The target was bacterial methionine–tRNA ligase.

Target sequence, which may cover only one domain: MSHHSNIIDFNDFTKVRMHAGTIITAIMNHKARKPAYVLEIDFGDLGIKTSSAQITEHYSPDDLIGCQIIAVMNFMPKNIAGITSEVLVLACVSKENGTILLHPSKQVPNGSPVL

Starting minibinder sequence: SEDEEEIEELGELPLEVRRKVIKIGRKYVEKIKQGLVPKRLIKKVAESLRENVKYVLKKNGATEEQIKKALRVIAKLAKRLGVYNKALLNVLLN

Co-folded model of the target and the binder:
């Protein structure tokens, strides 16, 4: 086992279960203090999952529908403003561009794992 | 230009609001047409479309009659684009 901080093993990486999914619905959660969408995401055989995502600055719902994203699927579900958020949608964050979603560069089957 | 017939049909709403609503409708319809949404989930997607259109229109002071008309116009747009999905049309027209 490595004792160096910030260095992980490959087994540490594989503990994070990431999959591609397609956004099916995107609706503003008016109960949230910070603007957020409630997303329903189709992960194919892994099912439809709900996520609360603070991505309202640069994305409208019509931009999001049918788009593939990458999400972490093995966090404990979290209640956020009355919504059970089951997955964490991944994004790049910068001061210049805010929160920007990750996509597969080409379309893949829903539920495809990230390795 | 794009979708001028549908934009004009909404008549009484401000032009920028009409363009926004029709753009939302077109994007949803195109994504359904392209097969980006499983057929079994189209009713759910259509309900999301309806809720988002209602939100935009209510925020801009639209009446319930104007909202109902906008949904009918989006249904006409869907048909013009060749999308005759029953679940979509039922949600928009009822």

All structures and binding effects reported here were computed; none came from measurements.

The first variant carried N52Y in helix 3 of the binder, where Asn52 hydrogen-bonded to the backbone of target Ala26 and lay against target Pro61. Relative to the starting design, which served as the initial baseline, the replacement weakened the predicted association. No reliable bound structure emerged. The bulkier tyrosine probably could not reproduce the backbone bond made by the short amide, and Asn52 was retained.

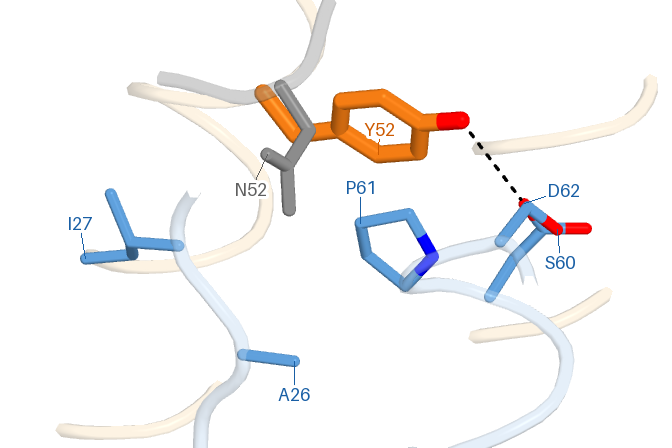
N52Y is shown with the old side chain in gray, the new one in orange, and target Ala26, Ile27, Ser60, Pro61 and Asp62 in blue. Here and below, any dashes link polar atoms that lie close in one sampled model; only those that persist from model to model count as bonds in the text.

The next variant combined Y28F with N52R. Binder Tyr28, in helix 2, rested against target Asp62 and Ile65, while binder Asn52 supplied the bond to target Ala26. When both replacements were introduced, predicted binding declined sharply, and the binder could not be placed with confidence. Loss of the asparagine was again a plausible cause, although removal of the tyrosine hydroxyl may also have contributed.

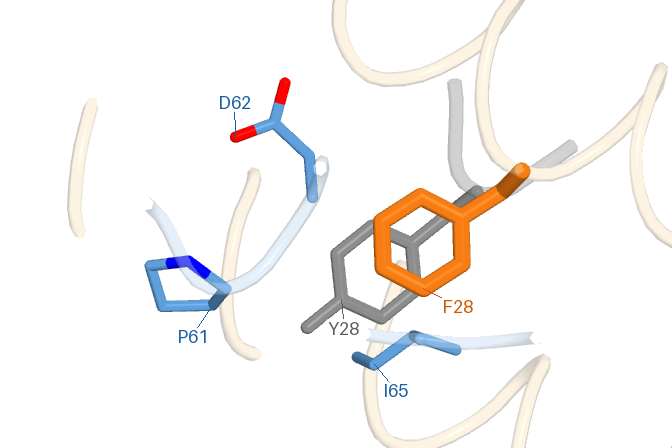
Y28F is shown beside target Pro61, Asp62 and Ile65.

L36Y and L41F were made together. Binder Leu36, in a loop, only grazed target Thr22, Gly66 and Gln107, whereas binder Leu41, in helix 3, sat against target Ile24, Asp42 and Ile48. The variant was predicted to be on par with the baseline and was not kept. The new tyrosine settled against target Gly66, and the phenylalanine met the same partners as Leu41. Both sites apparently had room for a ring, with no net benefit.

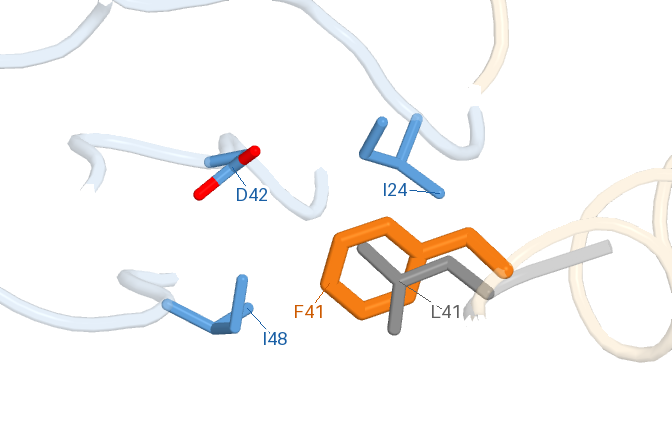
L41F is shown with target Ile24, Asp42 and Ile48.

A78S altered helix 4 of the binder, where Ala78 had no persistent contact with the target. Benchmarked against the baseline, this variant ranked higher for predicted binding and became the new baseline. Ser78 made no lasting contact either, so the interface did not explain the gain.

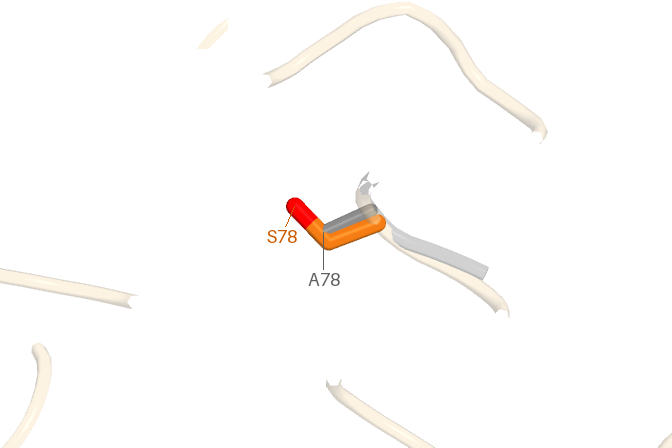
A78S is shown with no target residue near enough to be drawn.

V45I and S48K changed neighboring turns of binder helix 3, where Val45 touched target Ile24 and Ser48 touched target Thr25. Modelled target engagement was greatly reduced, and no dependable binding arrangement was found. Both replacements added bulk and may have crowded a closely fitting helix face, but their effects could not be separated.

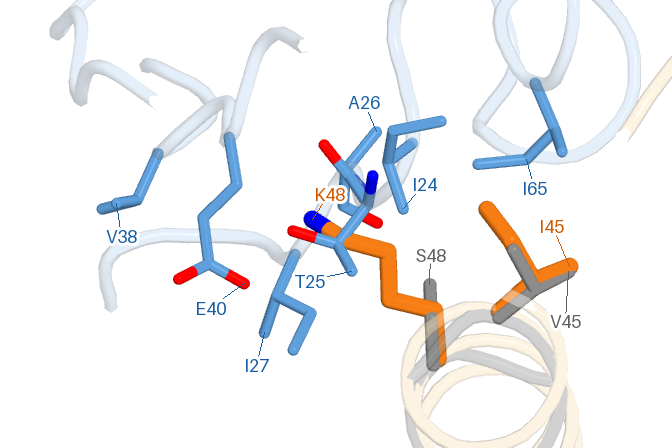
S48K and V45I are overlaid on the baseline pose near target Ile24, Thr25, Ala26, Ile27 and Glu40.

S48N replaced the same binder serine, next to target Thr25, on its own. Relative to the baseline, it greatly strengthened the predicted association and was carried forward. Asn48 kept the contact with target Thr25 and added a hydrogen bond to the backbone of target Ala26, while binder Lys44 gained a contact with target Ile24. The amide, somewhat longer than the serine side chain, probably reached a backbone group that the hydroxyl could not.

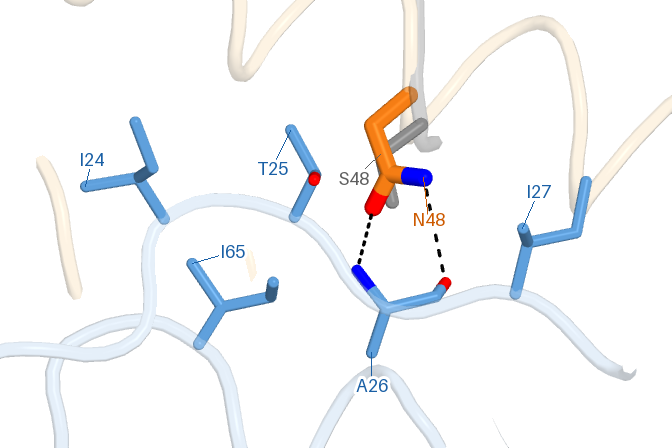
S48N is shown with target Ile24, Thr25, Ala26, Ile27 and Ile65.

R40E was paired with N48D in binder helix 3. Arg40 formed a salt bridge with target Asp42 in the baseline, and Asn48 engaged target Thr25 and Ala26. With the pair introduced, predicted binding fell steeply, leaving the binder's position uncertain. Either replacement could have been responsible: glutamate would face an acidic partner, and aspartate, though shaped like asparagine, is charged and lacks its hydrogen-bond donor.

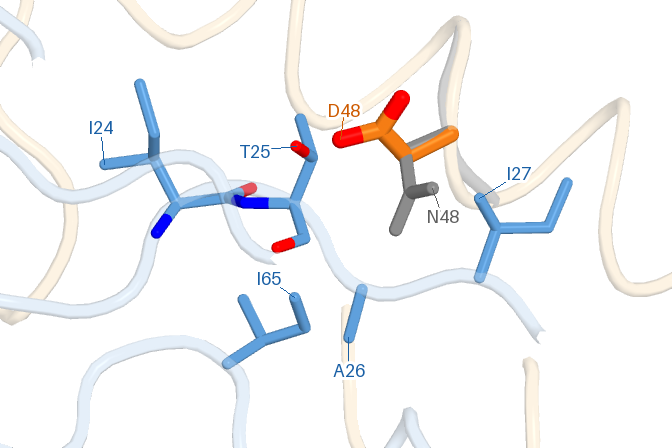
N48D is overlaid on the baseline pose beside target Ile24, Thr25, Ala26, Ile27 and Ile65.

Another variant carried V37M and E51I. Binder Val37, in the loop, made only glancing contact with target Ile65 and Gly66, and binder Glu51, in helix 3, leaned on target Ile27. The variant was predicted to bind far more loosely than the baseline and gave no trustworthy complex. The longer methionine may have fitted poorly, or the β-branched isoleucine may have disturbed the helix; neither was tested alone.

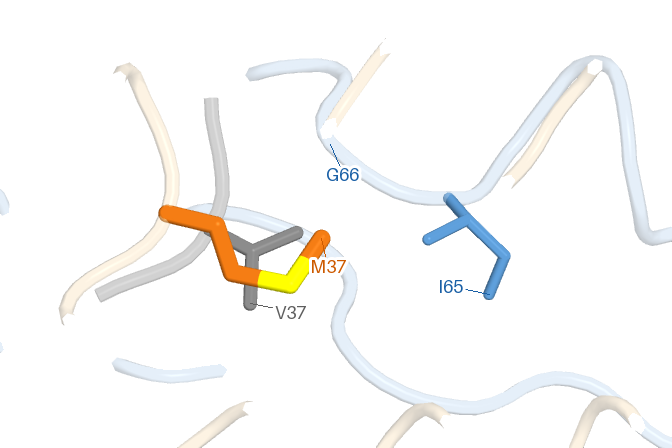
V37M is superimposed on the baseline pose near target Ile65 and Gly66.

N48F put an aromatic ring in place of the binder amide that touched target Thr25 and bonded to target Ala26. The variant ranked far below the baseline for predicted binding, and its contacts could not be assigned reliably. Phenylalanine has no side-chain group to make that hydrogen bond and was probably too large to lie so close to the target strand.

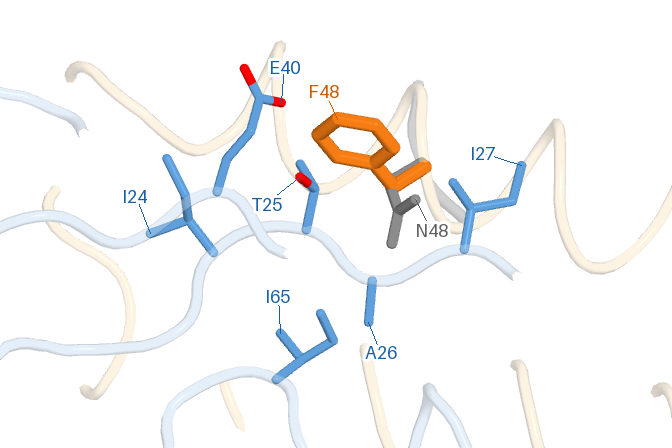
N48F is overlaid on the baseline pose among target Ile24, Thr25, Ala26, Ile27 and Glu40.

L41E introduced a carboxylate where binder Leu41 met target Ile24, Asp42 and Ile48. The computed effect was a large reduction in target engagement, with no well-defined bound position. A negative charge was likely unsuitable here on two grounds: it would be partly buried against the isoleucines and repelled by the aspartate.

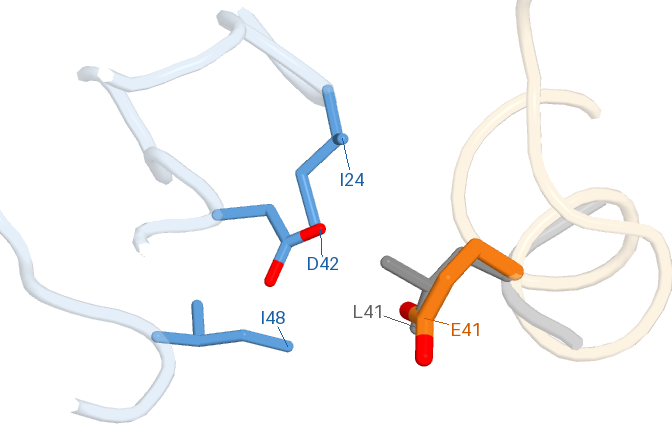
L41E is superimposed on the baseline pose with target Ile24, Asp42 and Ile48.

L41Y and E51L changed the same binder leucine together with the glutamate that contacted target Ile27. The pair left the predicted association essentially unaltered and was not adopted. Binder Tyr41 retained the contacts with target Ile24, Asp42 and Ile48, and binder Leu51 still lay against target Ile27. Position 41 thus seemed to accept uncharged side chains with ample nonpolar surface, and the charge at position 51 appeared dispensable.

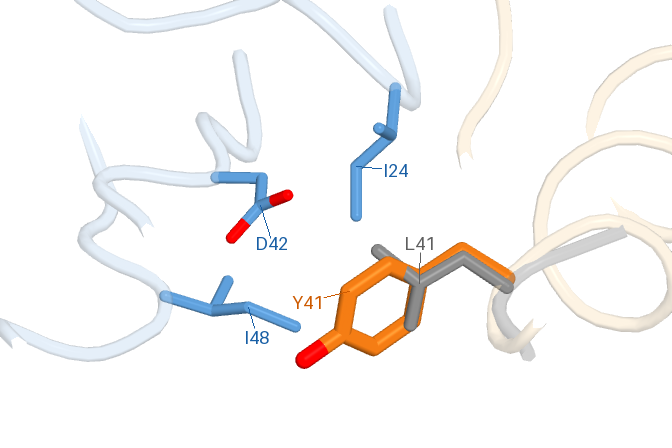
L41Y is shown against target Ile24, Asp42 and Ile48.

K27N and Y55E affected different helices. Binder Lys27, in helix 2, lay against target Asp62 and formed a salt bridge with target Asp63, while binder Tyr55, in helix 3, rested on target His30. When both were introduced, predicted binding improved, and the variant became the baseline. Binder Asn27 and Glu55 stayed in contact with target Asp62 and His30, respectively, and each now hydrogen-bonded to its partner. These bonds may have outweighed the lost salt bridge, although the gain could be assigned only to the pair.

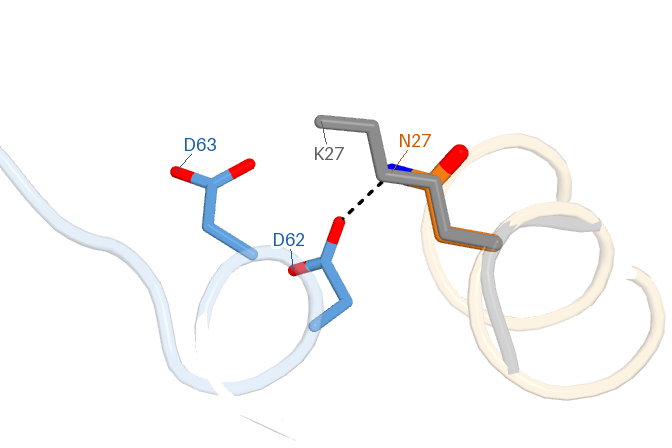
K27N is shown with target Asp62 and Asp63.

N48Y exchanged binder Asn48, the partner of target Thr25 and Ala26, for a ring bearing a hydroxyl. Binding was predicted to be much looser than in the baseline, and no convincing docked structure resulted. Tyrosine can form hydrogen bonds yet fared poorly, as phenylalanine had, suggesting that the polar group had to sit on a short side chain.

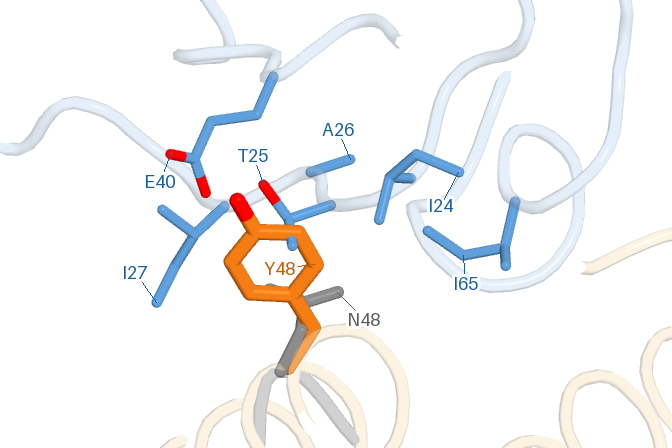
N48Y is overlaid on the baseline pose near target Ile24, Thr25, Ala26, Ile27 and Glu40.

L36K placed a positive charge in the binder loop, where Leu36 now rested against target Gly66. The variant ranked about equally with the baseline for predicted binding, and leucine was retained. Lys36 made the same contact, as tyrosine had earlier, which suggested a peripheral position with little preference for side-chain chemistry.

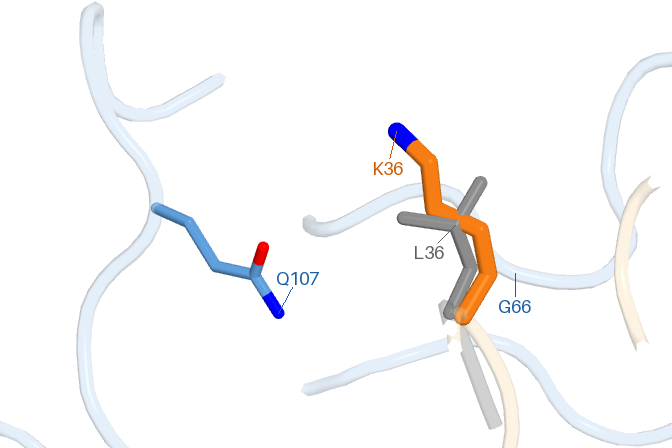
L36K is shown beside target Gly66 and Gln107.

N48S restored the starting residue where binder Asn48 contacted target Thr25 and the backbone of target Ala26. Modelled target engagement dropped markedly, so Asn48 stayed. Serine still touched target Thr25, but the hydrogen bond was gone. This mirrored the S48N result and supported the backbone bond as the source of asparagine's advantage.

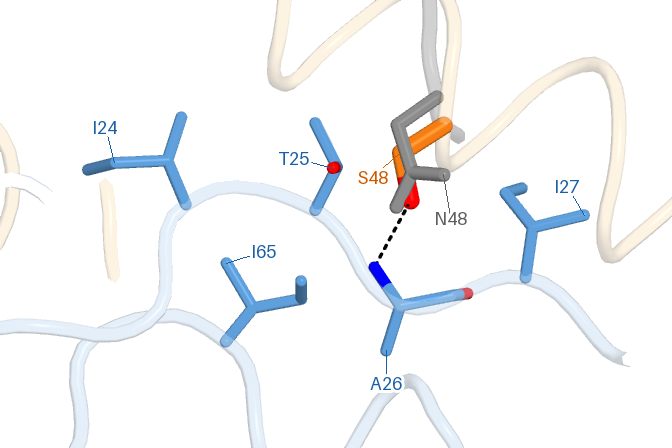
N48S is shown with target Ile24, Thr25, Ala26, Ile27 and Ile65.

K31W was combined with L36F. Binder Lys31, in helix 2, hydrogen-bonded to the backbone of target Asp62, Asp63 and Ile65, and binder Leu36 touched target Gly66. Relative to the baseline, the pair greatly weakened the predicted association, and the binding geometry was unresolved. Given the tolerance seen at position 36, loss of the lysine was the likelier cause, though this variant did not isolate it.

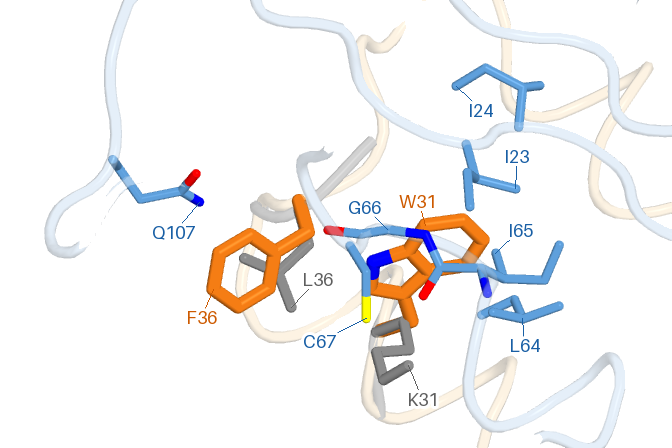
K31W and L36F are superimposed on the baseline pose near target Ile24, Leu64, Ile65, Gly66 and Gln107.

K31R exchanged one positive side chain for another at the binder position bonded to the backbone of target Asp62, Asp63 and Ile65. With this replacement alone, predicted binding declined severely, and the complex could not be modelled with confidence. Charge was apparently not sufficient. The compact ammonium group of lysine probably fitted among backbone carbonyls in a way that the broad, flat guanidinium of arginine could not.

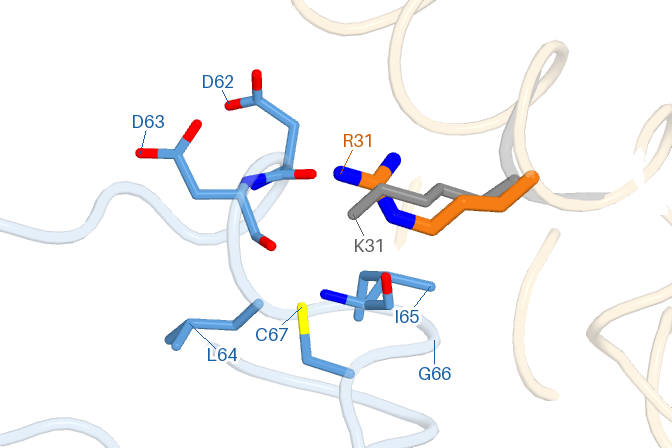
K31R is overlaid on the baseline pose alongside target Asp62 through Cys67.

K44E reversed the charge of binder Lys44 in helix 3, which lay along target Ile24, Thr25 and Glu40 and formed a salt bridge with that glutamate. The binder was predicted to hold far less tightly than the baseline. Glu44 still touched target Ile24 and Thr25 but brought its negative charge close to target Glu40. Because much of the packing survived, the switch from attraction to repulsion was the likely explanation.

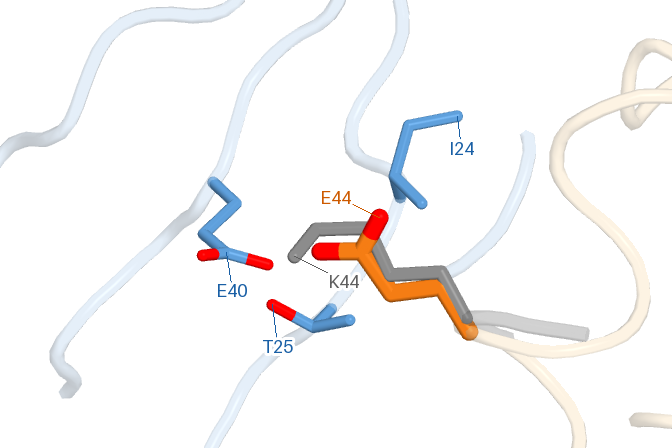
K44E is shown with target Ile24, Thr25 and Glu40.

N27F replaced binder Asn27, which both touched and hydrogen-bonded to target Asp62. Against the baseline, the variant ranked much lower for predicted binding and yielded no reliable placement. The ring would remove the hydrogen bond and probably shield the target carboxylate from water, whereas both lysine and asparagine had offered polar partners to this acidic patch.

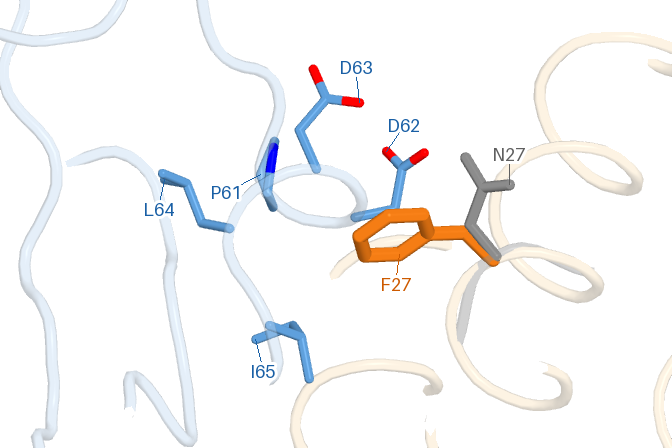
N27F is superimposed on the baseline pose alongside target Pro61 through Ile65.

The best design overall carried K27N, S48N, Y55E and A78S. It was predicted to bind far better than the starting design, and its interface was modelled with confidence.

Final minibinder sequence: SEDEEEIEELGELPLEVRRKVIKIGRNYVEKIKQGLVPKRLIKKVAENLRENVKEVLKKNGATEEQIKKALRVIAKLSKRLGVYNKALLNVLLN

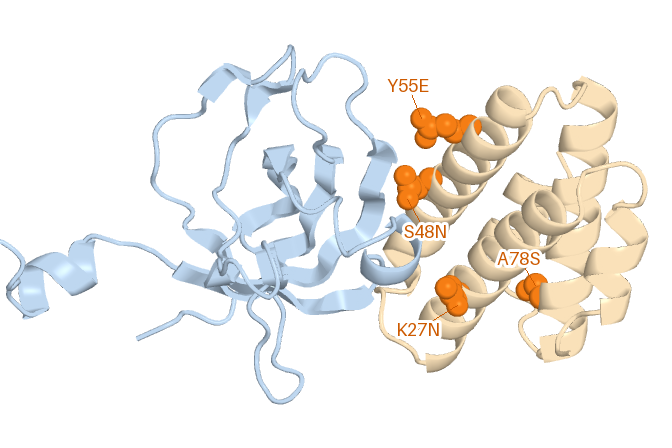
The whole final complex is shown with the target in pale blue, the binder in pale orange, and the side chains that differ from the start as orange spheres.

Taken together, the predictions favored a binder that met the target's exposed backbone with polar side chains of the right size. Binder Asn48 and Asn52 bonded to the backbone of target Ala26, and binder Lys31 to that of target Asp62, Asp63 and Ile65. Beside these anchors, binder Val37, Leu41 and Val45 covered target Ile24, with position 41 suited to leucine or an aromatic residue, while binder Ile24 and Tyr28 lay against target Asp62. Positive side chains at binder positions 44 and 40 complemented target Glu40 and Asp42, respectively, with firmer evidence for Lys44. Binder Asn27 and Glu55 were favored jointly as hydrogen-bond partners for target Asp62 and His30. Binder Ser78 helped for no evident reason, and position 36 tolerated varied chemistry.

The predictions disfavored acidic residues at binder positions 41 and 44, the aromatic rings tried at positions 27, 48 and 52, the shorter serine at position 48, and even the conservative arginine at position 31. They gave no advantage to the variants that enlarged the side chain at position 41, and they favored those that added hydrogen bonds while preserving the existing packing.